# Designing a minibinder for a Sphingomonas DUF924 protein

The target is a DUF924 domain-containing protein from Sphingomonas, possibly just one domain of it.

Target sequence: MIPGPSELAPALIQFWFGEVGKDRWFAKDAALDAEIKRRFADAREAVLAAEAEGWRDSPEHLLGAILLLDQCSRNIHRGSARAFEADKLALDLAKLSLARGWTQAAPEDWQQFLLMPLMHSEDAKDQERSVAEFRRLGQQEALDFAVMHRDQIDRFGRFPGRNKALGRVSTKHERDIIDRGEIF

The starting binder has 68 residues: MSVDELVSLLMEFAKIEFELSEVDDEDEAAEEVEKKVLKILEKLVSPIAIGFYMHKFRKRFKKWVKSR

Computed backbone of the complex, before any changes:
Amino acid sequence: MIPGPSELAPALIQFWFGEVGKDRWFAKDAALDAEIKRRFADAREAVLAAEAEGWRDSPEHLLGAILLLDQCSRNIHRGSARAFEADKLALDLAKLSLARGWTQAAPEDWQQFLLMPLMHSEDAKDQERSVAEFRRLGQQEALDFAVMHRDQIDRFGRFPGRNKALGRVSTKHERDIIDRGEIF
Amino acid sequence: MSVDELVSLLMEFAKIEFELSEVDDEDEAAEEVEKKVLKILEKLVSPIAIGFYMHKFRKRFKKWVKSR
């Protein structure tokens, strides 16, 4: 039995912002990956299968769903196409949050992750929205990150660093930037 | 460790590797050091962040190479 959003969203938020913290969000950490898988993998499967039913009624619940679908997926399924399979749902939730004004009213740390699914999209219009929203947020490192993502979609139409996991054949130009570590 | 702290450590490693390089061509020597830095980053940071770290590192490293 998977706990509902009233229990699980606060737990996800406390875990991500309180236990993991800024210095570990992007670290390669097998122990962290194992902990996330242990605590949240079943919930992530359930929420994805139900298309986040019941998670859209507050900013807290919606952030919890995005963290689970966008961030935890990448820890749980590192190196697999499954890391990305919830991206479209997370993107829909990010757009909903923006449409409701919830992202714009949230604490700055929340805003970064409410916006992250836009940055992860391989659609050029989503990338332009991502840059605009991160510019409004005013956190320079996050904006630099968003601009780098947008520029890669402008150049290639996709994120070449994902090609291996997704079974996509890289072009010569894509292989060049992969070999140089210009990947996401 | 913050992004800037890790990049600073990589810079210290890179300076040593560059000074010890037996490659005569400055650009070629720098490129070989960058490949070593990439291998370190592949062990330390999530794949989704490698490009960001490499960008920040390269910006600082190329400036240092030109100014030394």

The site on the target combines helical residues, including R74, E141, D144, F145, M148 and R180, with loop residues, including D23, F26 to K28, R78 and G181 to F184. Every structure and outcome here is a computer prediction, untested in the laboratory.

Each round makes one substitution in the running best, which is initially the starting binder.

## 1. What does M1V do at the binder's N-terminus?

M1V reduces predicted binding. The binder's M1 only grazes target D23, yet with valine there the complex cannot be modelled reliably. So faint a contact does not explain the loss. Methionine stays.

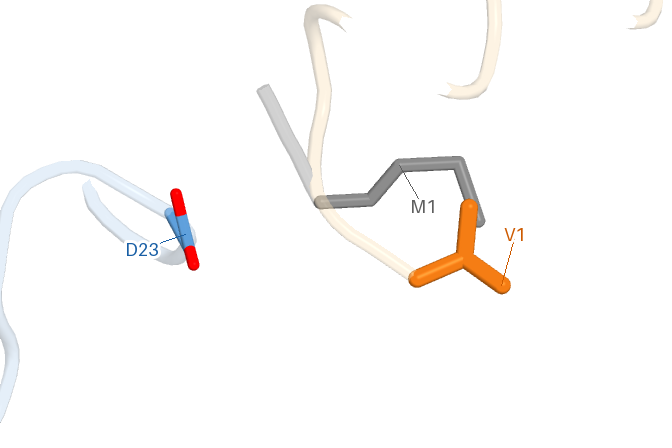
M1V near target D23, with the old side chain in gray, the new one in orange and target residues in blue. Here and below, any dashes link polar atoms that lie close in one sampled model; only those that persist from model to model count as bonds in the text.

## 2. How does the binder respond to I50Y?

The modelled interaction gets weaker with I50Y. In the binder's third helix, I50 rests against target G181 and I183, while the tyrosine variant has no dependable placement. A larger ring with a polar hydroxyl may fit this spot less well than a compact hydrocarbon. Isoleucine is kept.

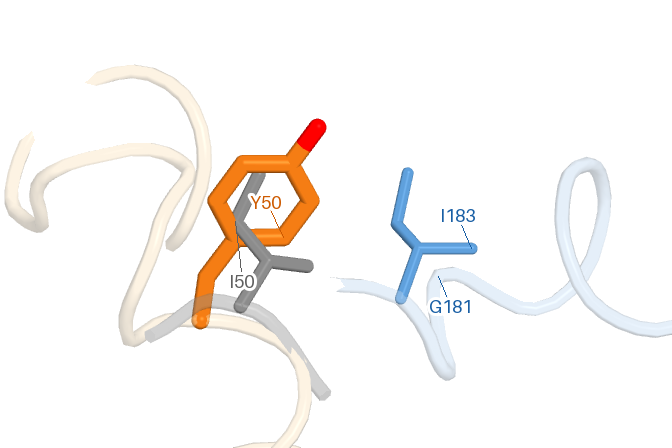
I50Y beside target G181 and I183.

## 3. What comes of L44Y in the second helix?

L44Y improves predicted binding. Leucine and tyrosine both make a backbone-to-backbone hydrogen bond with target K28, so the contacts do not account for the gain. The ring might influence how this stretch of the binder sits, but that is conjecture. Y44 joins the running best.

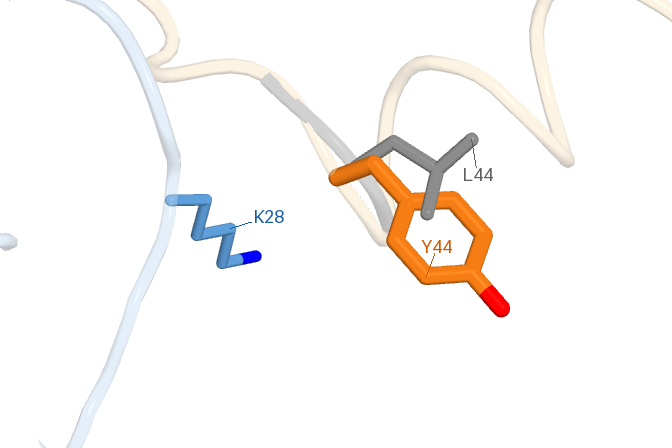
L44Y beside target K28.

## 4. Does reversing a charge with D4R matter?

Predicted binding is essentially unchanged by D4R. In the binder's first helix, D4 lies near another negative residue, target E141. Arginine makes a salt bridge with E141 but also approaches the positive target K22, so it may trade one repulsion for another.

Binder S2, V3 and L38 also gain contacts with target D23, A27 and R180, respectively, without a net benefit. D4 remains.

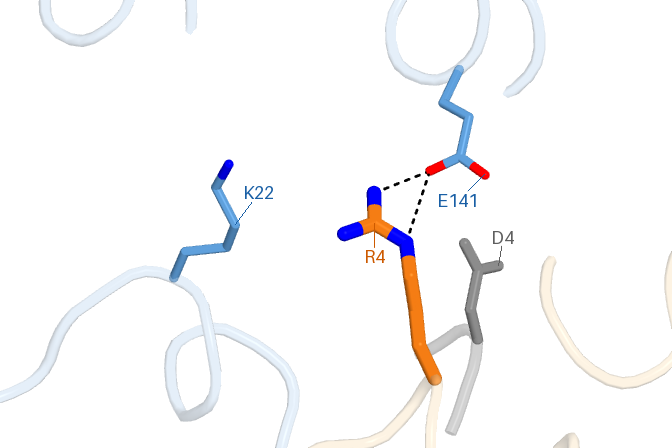
D4R with target K22 and E141.

## 5. What is the effect of F52H in the third helix?

F52H leaves the modelled interaction about as strong as before. The binder's F52 lies against target E141, D144, F145 and M148. Histidine keeps the F145 contact and hydrogen-bonds to E141, while binder L38 comes to touch target R180. The polar bond may make up for the reduced packing. The running best keeps phenylalanine.

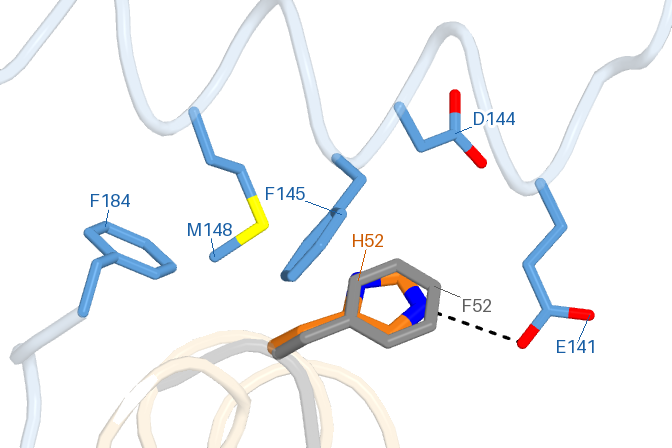
F52H among target E141, D144, F145, M148 and F184.

## 6. What happens when G51L adds a side chain?

Predicted binding drops sharply with G51L. The backbone of G51, in the binder's third helix, hydrogen-bonds to the backbones of target G181 and I183. With leucine, no trustworthy binding arrangement emerges. Glycine probably allows the chains to come close enough for these bonds, and it is retained.

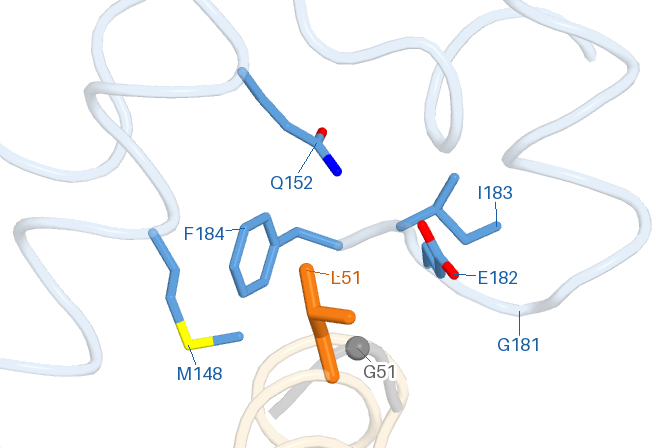
G51L with target M148, Q152 and G181 to F184.

## 7. And with G51K at the same position?

G51K also makes the modelled interaction much weaker. The placement of the binder becomes uncertain, so glycine's backbone bonds to target G181 and I183 can no longer be counted on. Flexible, charged lysine and hydrophobic leucine both cause large losses, which suggests a lack of room. G51 stays.

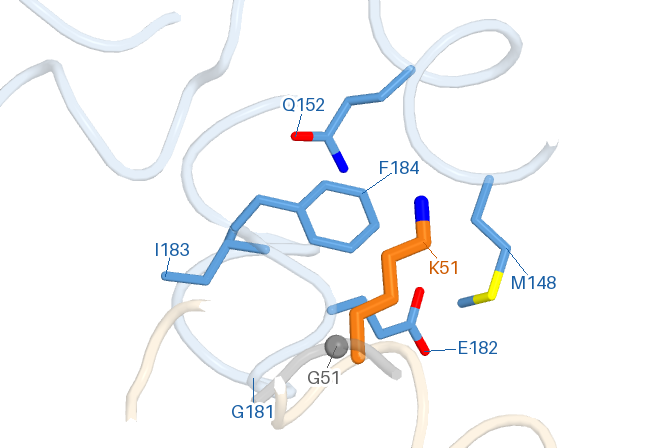
G51K with target M148, Q152 and G181 to F184.

## 8. How does K56F play out?

K56F greatly reduces predicted binding. K56, further along the binder's third helix, forms a salt bridge with target E141. Phenylalanine has no charge to offer that partner, and the variant yields no reliable complex. The missing ion pair is a likely cause. Lysine is kept.

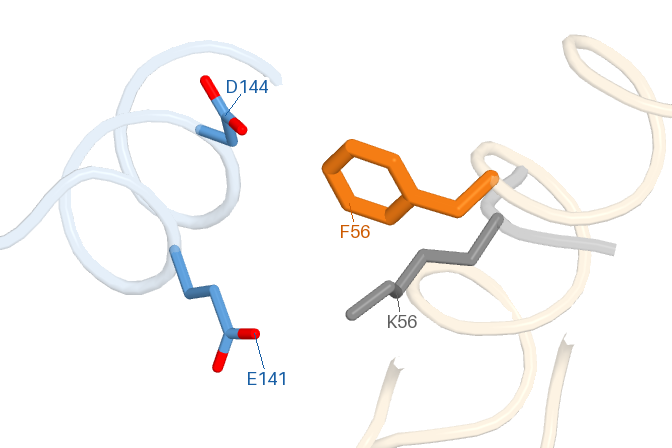
K56F near target E141 and D144.

## 9. What does Y44E change?

With Y44E, the modelled interaction gets weaker. The backbone hydrogen bond to target K28 persists, and glutamate makes no salt bridge with that lysine. Again the contacts leave the result unexplained. Tyrosine, which outperforms both leucine and glutamate here, remains in the running best.

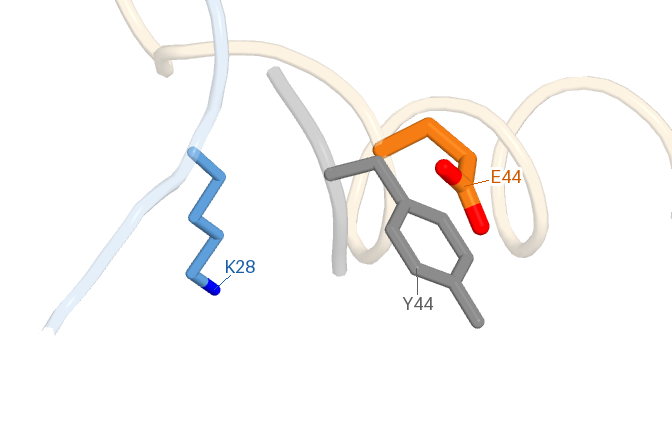
Y44E beside target K28.

## 10. What follows from P47E in the loop?

Predicted binding is improved by P47E. In the loop before the binder's third helix, P47 only brushes target R78, I183 and F184. Glutamate forms salt bridges with target K28 and R78 and lies against R78, giving these positive residues a complementary partner.

Binder I48 loses its contact with target F184, and binder G51 its backbone bond to target G181, but the new ion pairs appear to outweigh this. E47 is carried forward.

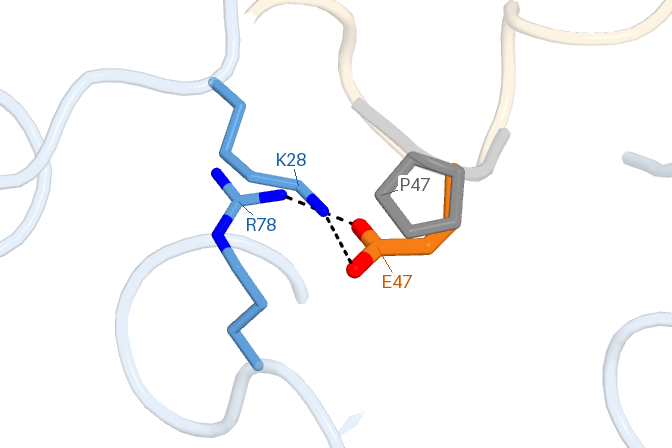
P47E with target K28 and R78.

## 11. What does K56Y do?

The modelled interaction is far weaker with K56Y. Tyrosine hydrogen-bonds to target D144, but lysine's salt bridge with target E141 is gone. A neutral hydrogen bond seems a poor replacement for a positive charge beside these acidic residues. K56 stays.

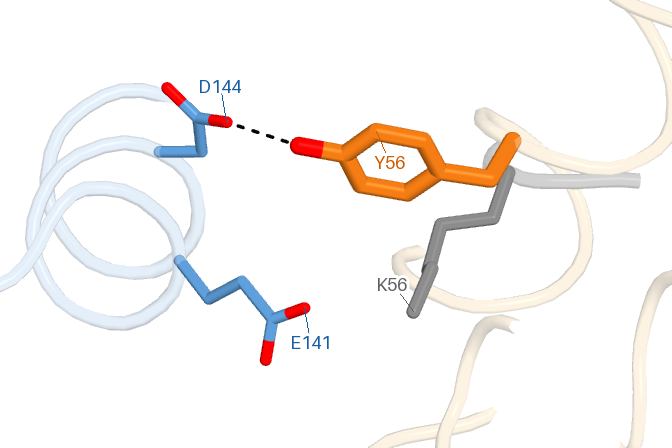
K56Y near target E141 and D144.

## 12. How does F52L compare with the running best?

F52L makes no clear difference to predicted binding. At this stage the binder's F52 touches target E141, D144 and F145, whereas leucine touches only F145. Binder R58 also stops pressing against target R180, giving up both some packing and a close approach of like charges.

Phenylalanine, histidine and leucine all reach F145, so that contact may matter more than the exact side chain. F52 is retained.

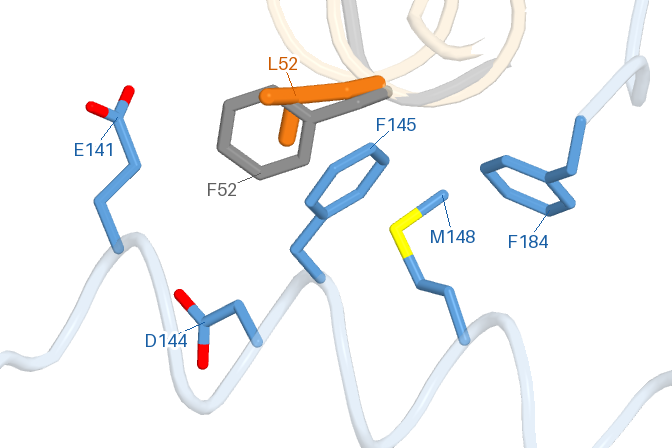
F52L among target E141, D144, F145, M148 and F184.

## 13. Where does K56L leave the interaction?

Predicted binding falls steeply with K56L. The salt bridge to target E141 disappears, and leucine finds no lasting contact with the target. Whether aromatic, polar or aliphatic, each uncharged replacement at binder position 56 costs a great deal, which points to lysine's charge as the useful feature. Lysine remains.

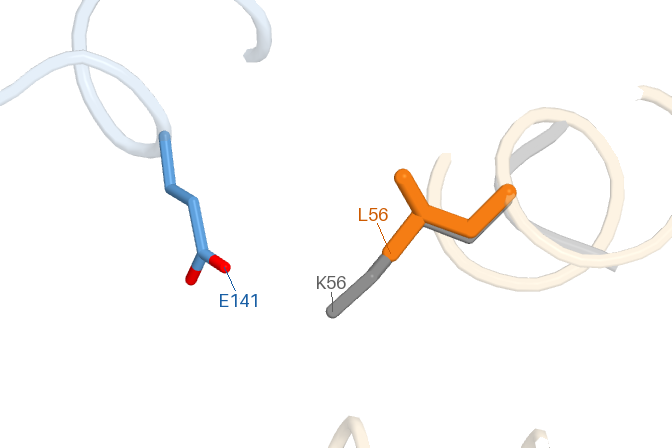
K56L near target E141.

## 14. What happens when I50E introduces a charge?

I50E weakens the modelled interaction severely. The binder's I50 nestles against target G181 and I183, but the glutamate variant cannot be positioned with any certainty. Pushing a carboxylate against a largely nonpolar surface is probably costly. Together with I50Y, this suggests a preference for a compact hydrophobic side chain, and I50 stays.

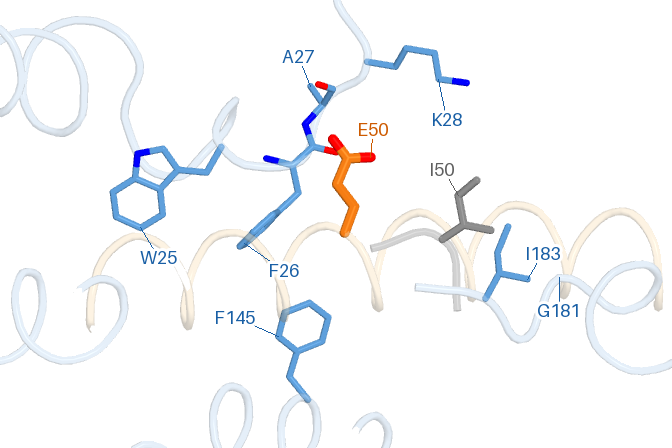
I50E laid onto the earlier design's pose, with target W25 to K28, F145, G181 and I183.

## 15. What does I48E do in the loop?

The modelled interaction gets stronger with I48E. In the running best, binder I48 leans on target F26. Glutamate gives this up and makes only glancing contacts with target R74, F145, H149, I183 and F184, while binder S46 gains a hydrogen bond to the backbone of target F26.

The loop may settle more favorably, and R74 may attract the new negative charge, although no salt bridge forms. E48 enters the running best.

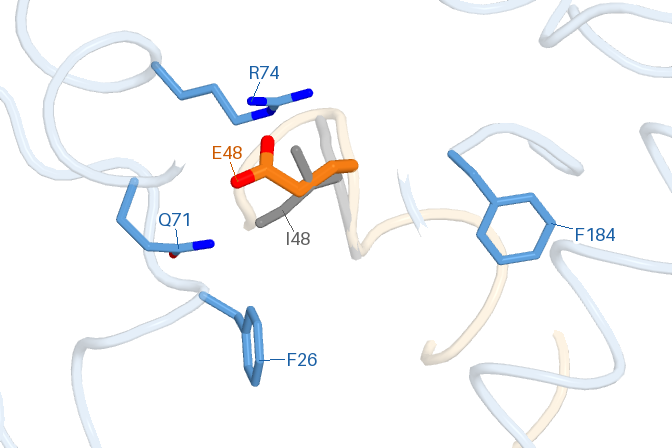
I48E with target F26, Q71, R74 and F184.

## 16. What is the result of A49L next door?

A49L lowers predicted binding. In the binder's loop, A49 sits against target F26, and leucine reaches both F26 and F145. Binder E48 now touches target R74 and hydrogen-bonds to target H120, and the backbone of binder M1 bonds to target D23.

However, binder S2, V3 and E47 lose their packing against target D23, A27 and R78, respectively. The larger side chain may shift the binder enough to cost more than it adds. Alanine is kept.

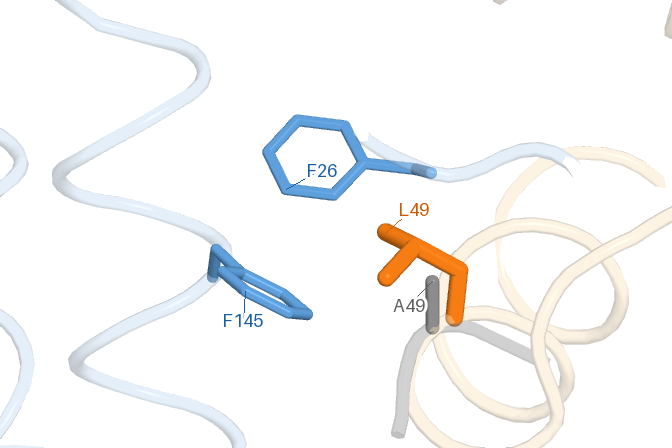
A49L beside target F26 and F145.

## Which design comes out best?

The best design combines L44Y, P47E and I48E. Its predicted binding is far better than that of the starting binder, and its interface is modelled with confidence.

Final sequence: MSVDELVSLLMEFAKIEFELSEVDDEDEAAEEVEKKVLKILEKYVSEEAIGFYMHKFRKRFKKWVKSR

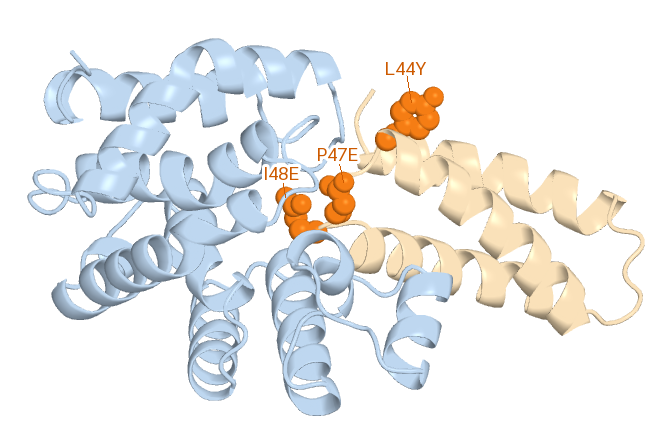
The final complex, with the target in pale blue, the binder in pale orange and the side chains that differ from the start as orange spheres.

## What does this target want from a binder?

The predictions favor a close fit to the target's loops, flanked by complementary charges. Binder position 51 favors glycine, apparently so that its backbone can reach target I183. Position 50 favors isoleucine against target G181 and I183, and position 49 a small alanine against target F26. Backbone hydrogen bonds from binder Y44 and S46 to target K28 and F26 complete this fit, although the role of S46 is untested.

Among charged residues, the predictions favor lysine at binder position 56 for target E141, and glutamate at 47 for target K28 and R78. Glutamate at 48 and tyrosine at 44 also help, for less certain reasons. Position 52 accepts phenylalanine, histidine or leucine against target F145, and position 4 tolerates aspartate or arginine.

The changes to avoid are added bulk at binder positions 49 and 51, tyrosine or glutamate at 50, loss of the charge at 56, glutamate at 44 and valine at 1. Extra contacts alone do not ensure stronger predicted binding, so a substitution is best judged by what it gains and loses across the whole interface.